# Reshaping a minibinder's interface with a Rieske domain

The starting design is an 87-residue minibinder that rests its second and third helices against the strands and loops of a Rieske 2Fe-2S domain-containing protein from Alphaproteobacteria. All structures here, and all gains, losses and neutral effects, are computational estimates rather than measurements.

Target sequence: MLPIPSIAVGRSAVVDVDGTQILLCRTAAGLHATRGTCPHQNKSLEGARVRGVLVMCPWHGAMFDLDTGTSRSPQLTDRPLRIYRCVEQDGEVMIDLD

Starting design: REEQYEGKRREIKPQLPFLEDDELRFYLMALRRAVEDPEMTQAQLQASVDEIVEQVRVDGPDVTEAEFAAFRRLLLEFLRFAEELNQ

Co-folded model of the target and the binder:
């Protein structure tokens, strides 16, 4: 289990899990974990903002569905965002990197 | 250059009262980054504007169609401003 910073709904934070950069996104449904770089051009997703279940990359505005990883911005990229299963408990998270 | 971008943001923000200040900063930075990327085409720059408007539409406050039109117009104005600075 990894301690994580407080993340409000609509916000995100990048954490390092065994050398892997992971983006944690908070929606109204809970906490989501994704790879920490955007599949468009591999830029960091640090600071990404969330509305509904959509996370937006801070570099060019590509949006991804946090439940499926599917790109919602096909003119920018059709590559999906890797989603990881995670479990949140008492300010800590367990992330299944597969 | 940073002061020019900050001045433009300060000009735009009062016209978009439905957005928080840091949210507007996020969107304008994404557009600035898109303009500064030589791999981005004009169609992709338009897509970046449209994606930003759509994200606010999907899960935004109760925003009117006139306000969305103003948002899109101001983002396009910012895009042109950023393109001129990037030359």
């Amino acid at each position: 289990m990894l301690p994580i910073p407080s993340i409000a709904v609509g916000r995100s934070a990048v954490v390092d899990v065994d050398g892997t950069q992971i983006l944690l996104c908070r929606t109204a449904a809970g906490l989501h974990a994704t790879r920490g770089t955007c599949p468009h051009q591999n830029k960091s997703l640090e600071g990404a903002r969330v509305r509904g279940v959509l996370v937006m990359c801070p570099w060019h505005g590509a949006m991804f569905d946090l439940d499926t990883g599917t790109s919602r911005s096909p003119q920018l990229t059709d590559r999906p965002l890797r989603i990881y299963r995670c479990v949140e408990q008492d300010g800590e998270v367990m992330i299944d990197l597969d | 250059r940073e002061e020019q971008y900050e001045g433009k943001r300060r000009e735009i923000k009062p016209q978009l009262p439905f957005l928080e200040d840091d949210e507007l900063r996020f969107y304008l930075m994404a557009l600035r980054r898109a303009v500064e990327d030589p791999e981005m085409t004009q169609a992709q720059l338009q897509a970046s504007v449209d994606e930003i408007v759509e994200q606010v539409r999907v899960d935004g406050p109760d925003v009117t169609e006139a306000e969305f039109a103003a948002f899109r117009r101001l983002l396009l104005e910012f895009l042109r401003f950023a393109e001129e600075l990037n030359q």

On binder helix 2, D22 forms salt bridges with target R11 and R49, and E23 pairs with target R51. Binder F26, Y27 and I52 gather around target M56, while Q55 on helix 3 lies across target R51, M56 and M63. Toward the other end of the helices, binder A34, D37 and M40 meet the target loop bearing H60, and binder Q44 and A47 reach target Q75.

## 1. V58K

V58K shifts predicted binding downward. On helix 3, valine and lysine alike only graze target L54, but elsewhere binder E23 loses its packing against target R49, as does binder V56 against target R51. The cost may therefore be indirect, perhaps from adding positive charge near an arginine-rich surface. Valine stays.

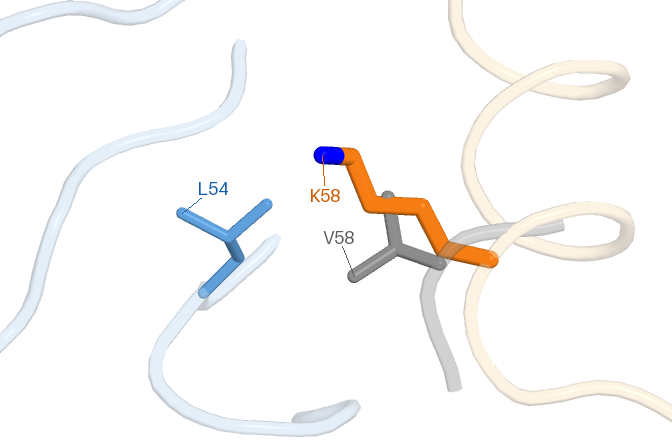
V58K beside target L54, with the old side chain in gray, the new one in orange and the target in blue. Dashes in these pictures mark polar contacts in a single prediction; the text goes by what most predictions agree on, which may be fewer bonds.

## 2. M40A

The M40A substitution is neutral with respect to predicted affinity. Methionine reaches from the binder loop between the helices to target H60 and L76, whereas alanine makes no lasting contact. That packing appears to contribute little, but removing it brings no benefit, so the starting design remains the best so far.

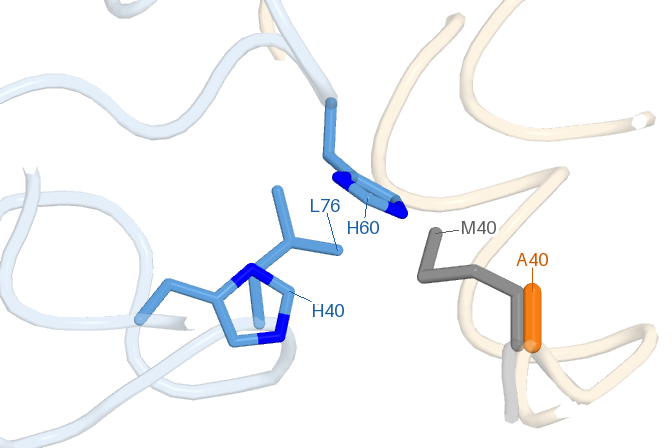
M40A with target H40, H60 and L76.

## 3. Q55F

Q55F stabilizes the modelled complex. Phenylalanine gives up glutamine's hydrogen bond to the backbone of target L54, but keeps contact with target R51, M56 and M63 and extends over R49, V50 and L54. The ring probably suits this strand surface, where methionines, leucine and the aliphatic stems of arginines offer nonpolar packing. Binder V58 also gains contact with target R51, while binder D59 loses it. Q55F is carried forward.

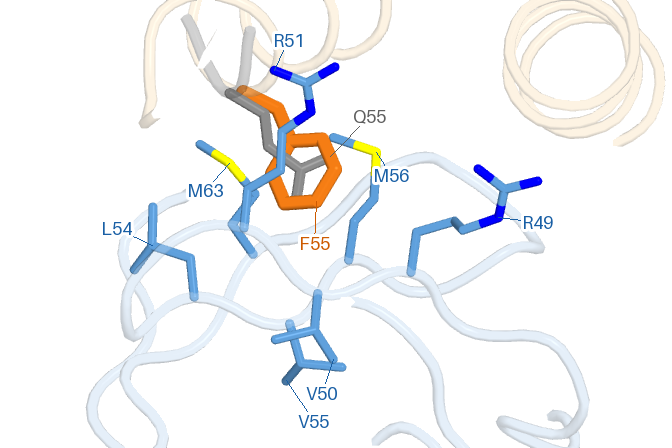
Q55F among target R49, V50, R51, L54, V55, M56 and M63.

## 4. E51D

If E51D is introduced into the binder, binding is expected to improve. Both acids on helix 3 lie against target M63 and S73 and hydrogen-bond to that serine, so the contacts do not explain the gain. Aspartate, shorter by a methylene, may sacrifice less flexibility to make the same interactions. E51D joins Q55F in the best design so far.

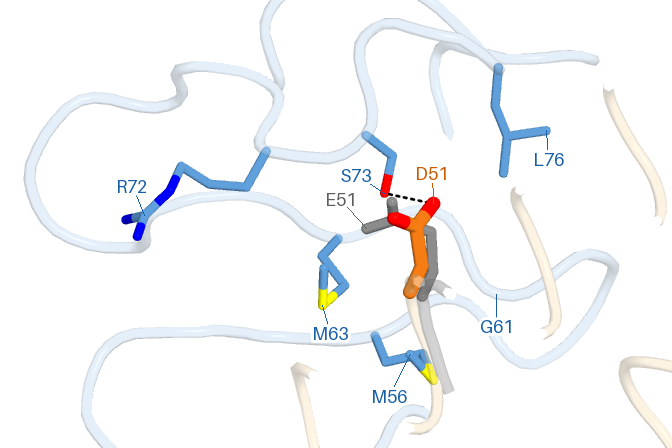
E51D with target M56, G61, M63, R72, S73 and L76.

## 5. E39R

E39R moves predicted binding in neither direction. Glutamate in the binder loop only skims target Q41, while arginine rests against it and forms a hydrogen bond. However, arginine also brings positive charge close to target K43, and the effects may cancel. The substitution is not kept.

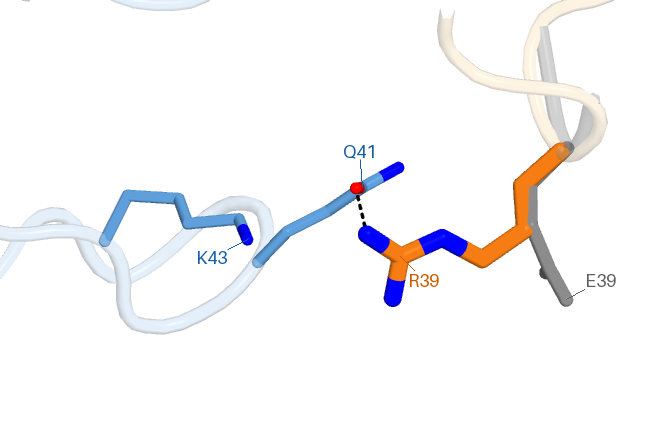
E39R near target Q41 and K43.

## 6. D37N and V56D

Together, the D37N and V56D substitutions are neutral for computed affinity. In the binder loop, asparagine preserves aspartate's hydrogen bonds to target Q41 and H60. On helix 3, position 56 keeps its backbone hydrogen bond to target R51 but exchanges packing for a salt bridge. An ion pair must repay the cost of shedding water, so this may be an even trade. Neither change is retained.

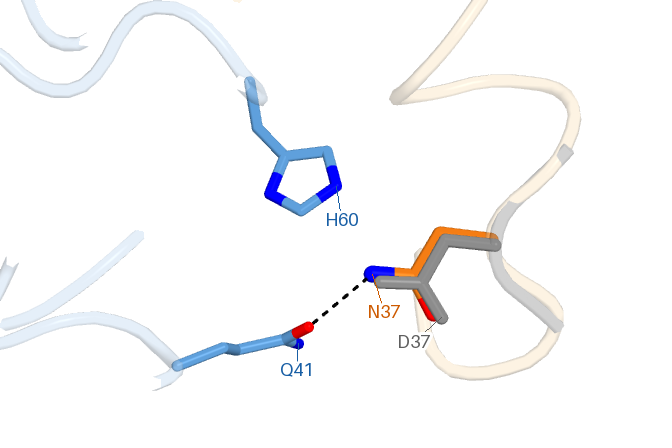
D37N beside target Q41 and H60.

## 7. Y27E and G60D

The predicted outcome of Y27E with G60D is a less stable complex. Tyrosine on helix 2 leans on target M56, which glutamate scarcely reaches. Binder loop residue D60 gains a salt bridge to target R51, and binder E23 gains one to target R49. Added charge pairing plausibly fails to replace the aromatic packing, although neither substitution is tested alone. Both are discarded.

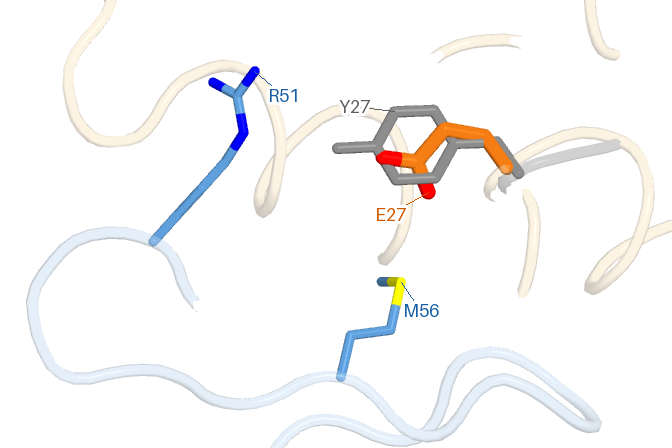
Y27E with target R51 and M56.

## 8. E23K and F26Y

If E23K and F26Y are introduced into helix 2, binding is predicted to weaken. Lysine forfeits glutamate's salt bridge with target R51, and binder V56 and V58 lose their packing against that arginine. Tyrosine keeps phenylalanine's contacts with target A48, R49, M56 and P58, adding hydrogen bonds to the target backbone at R49 and M56. The charge reversal seems the likelier cause, but this mutant cannot separate the two. The best design so far is unchanged.

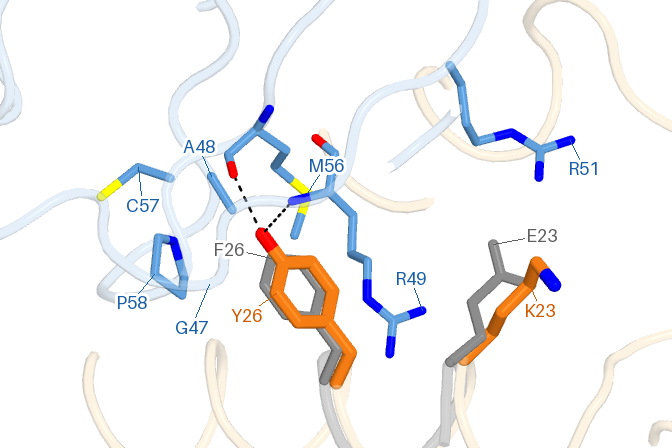
E23K and F26Y with target residues including A48, R49, R51, M56 and P58.

## 9. R1M and A34L

R1M with A34L shifts predicted binding upward. Binder position 1 has no persistent target contact before or after. On helix 2, leucine meets target H60 as alanine does, but offers more nonpolar surface. Nearby, binder A30 now touches target H60, binder R33 hydrogen-bonds to the backbone of target W59, and binder M40 contacts target L76, while binder D37 loses its hold on target Q41 and H60. A better fit around the histidine is plausible, though the gain belongs to the pair. Both are carried forward.

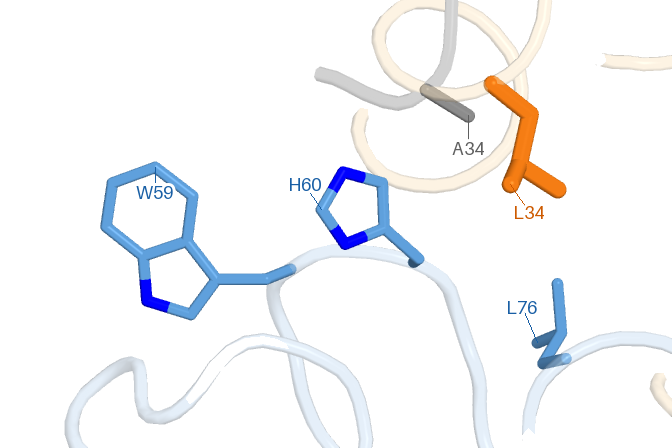
A34L beside target W59, H60 and L76.

## 10. S48Y

The S48Y substitution greatly reduces predicted affinity. Serine on helix 3 hydrogen-bonds to target Q75. Tyrosine instead bonds to the target backbone at H60 and G61 and presses against G61, M63 and L76. Meanwhile, binder A47 and I52 lose their packing against target Q75 and M56, respectively, and binder D51 loses its hydrogen bond to target S73. The bulky ring probably makes its own contacts by displacing its neighbors. Serine stays.

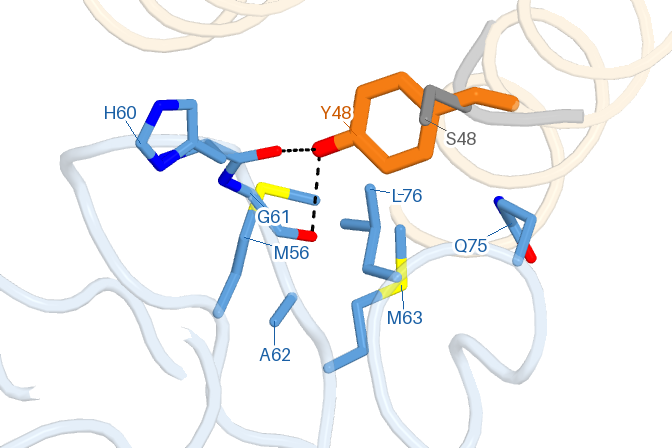
S48Y among target M56, H60, G61, A62, M63, Q75 and L76.

## 11. L34R

L34R strongly destabilizes the modelled complex. Arginine retains leucine's contact with target H60, reaches target L76 and hydrogen-bonds to the target backbone at H60 and G61. However, the hydrogen bonds from binder R33 to target W59 and from binder S48 to target Q75 disappear. A long, charged side chain seems difficult to accommodate here, and leucine is retained.

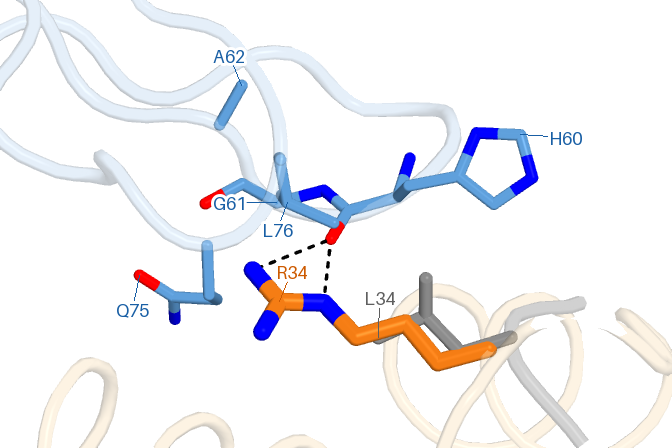
L34R with target H60, G61, A62, Q75 and L76.

## 12. L19M and F26Y

With L19M and F26Y introduced, binding is expected to stay about the same. Binder loop position 19 loses only a glancing contact with target R51. Tyrosine again adds hydrogen bonds to the backbone of target R49 and M56, while binder F55 loses contact with target V55. Tyrosine thus appears tolerated, which strengthens the suspicion of E23K in mutant 8. Neither L19M nor F26Y is kept.

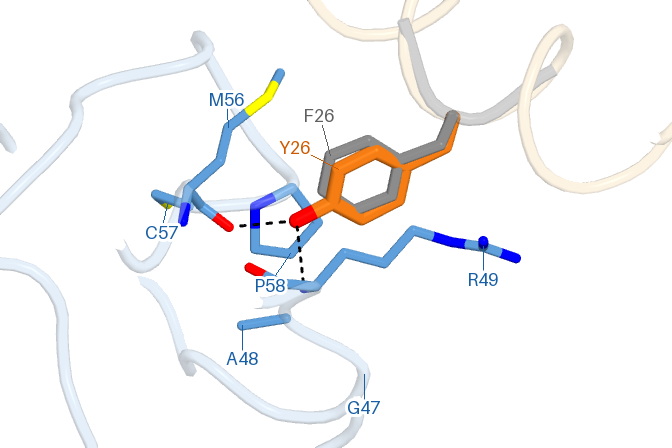
F26Y among target G47, A48, R49, M56, C57 and P58.

## 13. D22Y and F55A

D22Y with F55A sends predicted binding sharply downward. Tyrosine on helix 2 lies against target R49 but cannot maintain aspartate's salt bridges to target R11 and R49. Alanine touches only M63 of the broad target patch that phenylalanine covers, and binder V56 loses its backbone hydrogen bond to target R51. Mutant 3 suggests that removing the ring is costly, although D22Y may contribute. Both are discarded.

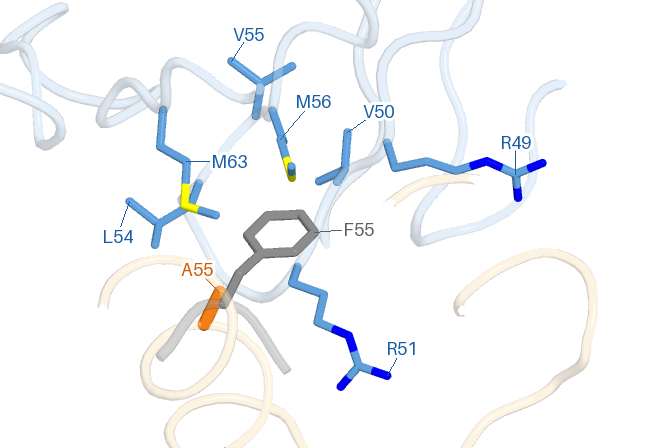
F55A with target R49, V50, R51, L54, V55, M56 and M63.

## 14. L34E and A47S

The L34E and A47S substitutions together reduce computed affinity. Glutamate keeps leucine's contact with target H60 and adds target L76, while serine on helix 3 meets target Q75 just as alanine does. The contacts alone do not explain the decline. Taken with L34R, it suggests that charge of either sign suits binder position 34 poorly, though an effect of A47S cannot be excluded. Neither is retained.

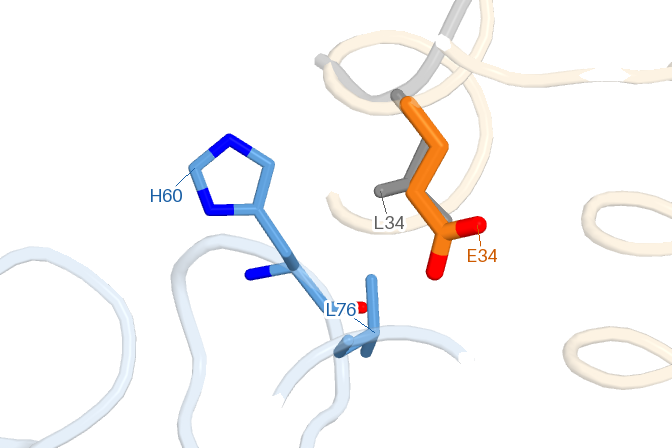
L34E beside target H60 and L76.

## 15. D22S

D22S leaves the predicted stability of the complex essentially unchanged. Salt bridges to target R11 and R49 give way to a hydrogen bond with target R49. The charge at binder position 22 therefore seems dispensable, at least when a small polar residue replaces it. The best design so far keeps aspartate.

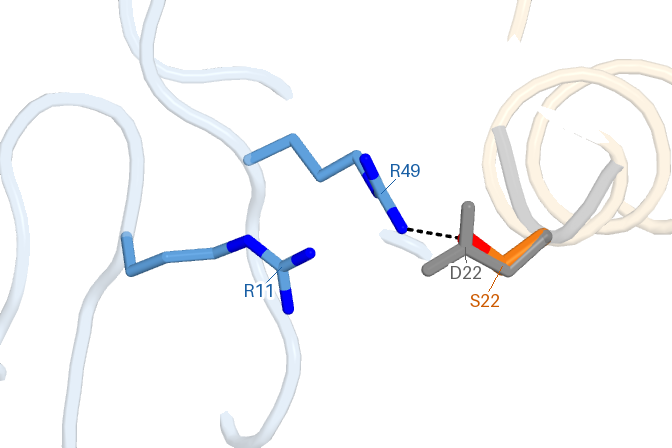
D22S near target R11 and R49.

## 16. R33I and V56R

If R33I and V56R are introduced, binding is expected to weaken. Isoleucine on helix 2 touches target W59 and H60 but cannot supply arginine's hydrogen bonds to the target backbone at P58 and W59. Binder R56 preserves valine's contacts with target R51 while bringing like charges together. Either the lost bonds or the repulsion could be responsible, and neither substitution is kept.

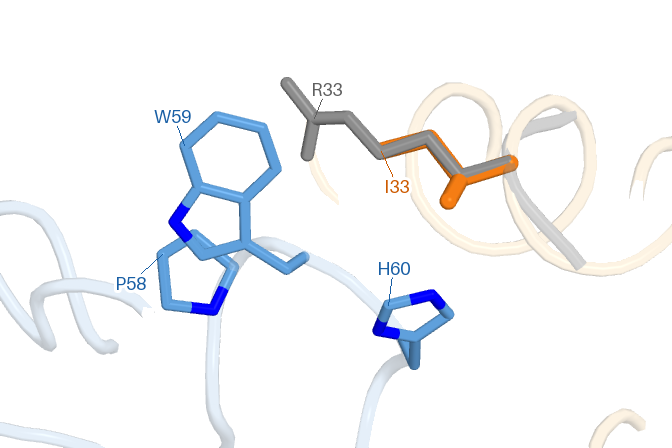
R33I with target P58, W59 and H60.

## The final design and what the target favors

The best design overall carries R1M, A34L, E51D and Q55F. Its predicted binding is far better than that of the starting design, and its interface is modelled with confidence.

Final design: MEEQYEGKRREIKPQLPFLEDDELRFYLMALRRLVEDPEMTQAQLQASVDDIVEFVRVDGPDVTEAEFAAFRRLLLEFLRFAEELNQ

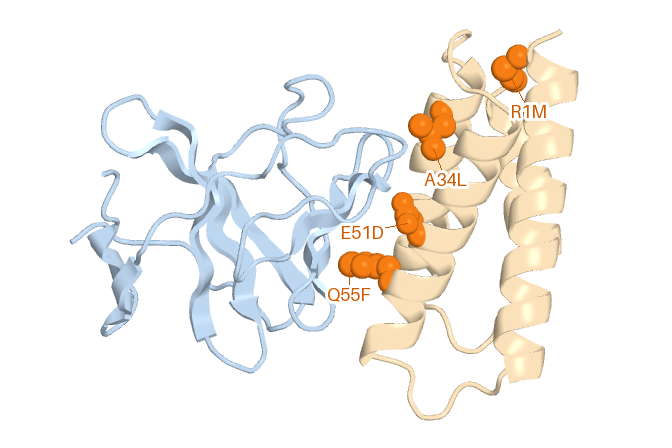
The whole final complex, with the target in pale blue, the binder in pale orange and the side chains that differ from the start as orange spheres.

The predictions favor a nonpolar core over the target's strands. An aromatic ring at binder position 55 has the clearest support, and binder F26, Y27 and I52 complete the packing around target M56. Against the target's H60 loop, they favor an uncharged, aliphatic residue such as leucine at binder position 34, probably alongside R33 to hydrogen-bond with the target backbone. Near target S73 and Q75, short polar side chains fare best among those tried: serine at binder position 48 and aspartate at 51. Binder E23 provides a complementary charge for target R51.

The predictions disfavor bulk at binder position 48 and arginine at 34, and mutants that add positive charge at 23, 56 or 58, near target R51, all fare worse. Paired substitutions also caution, less conclusively, against glutamate at binder position 34 and against removing the rings at 27 or 55. Binder positions 22, 39 and 40 each tolerate a change. Extra hydrogen bonds and salt bridges are no assurance of better predicted binding, especially when they come at the expense of the surrounding fit.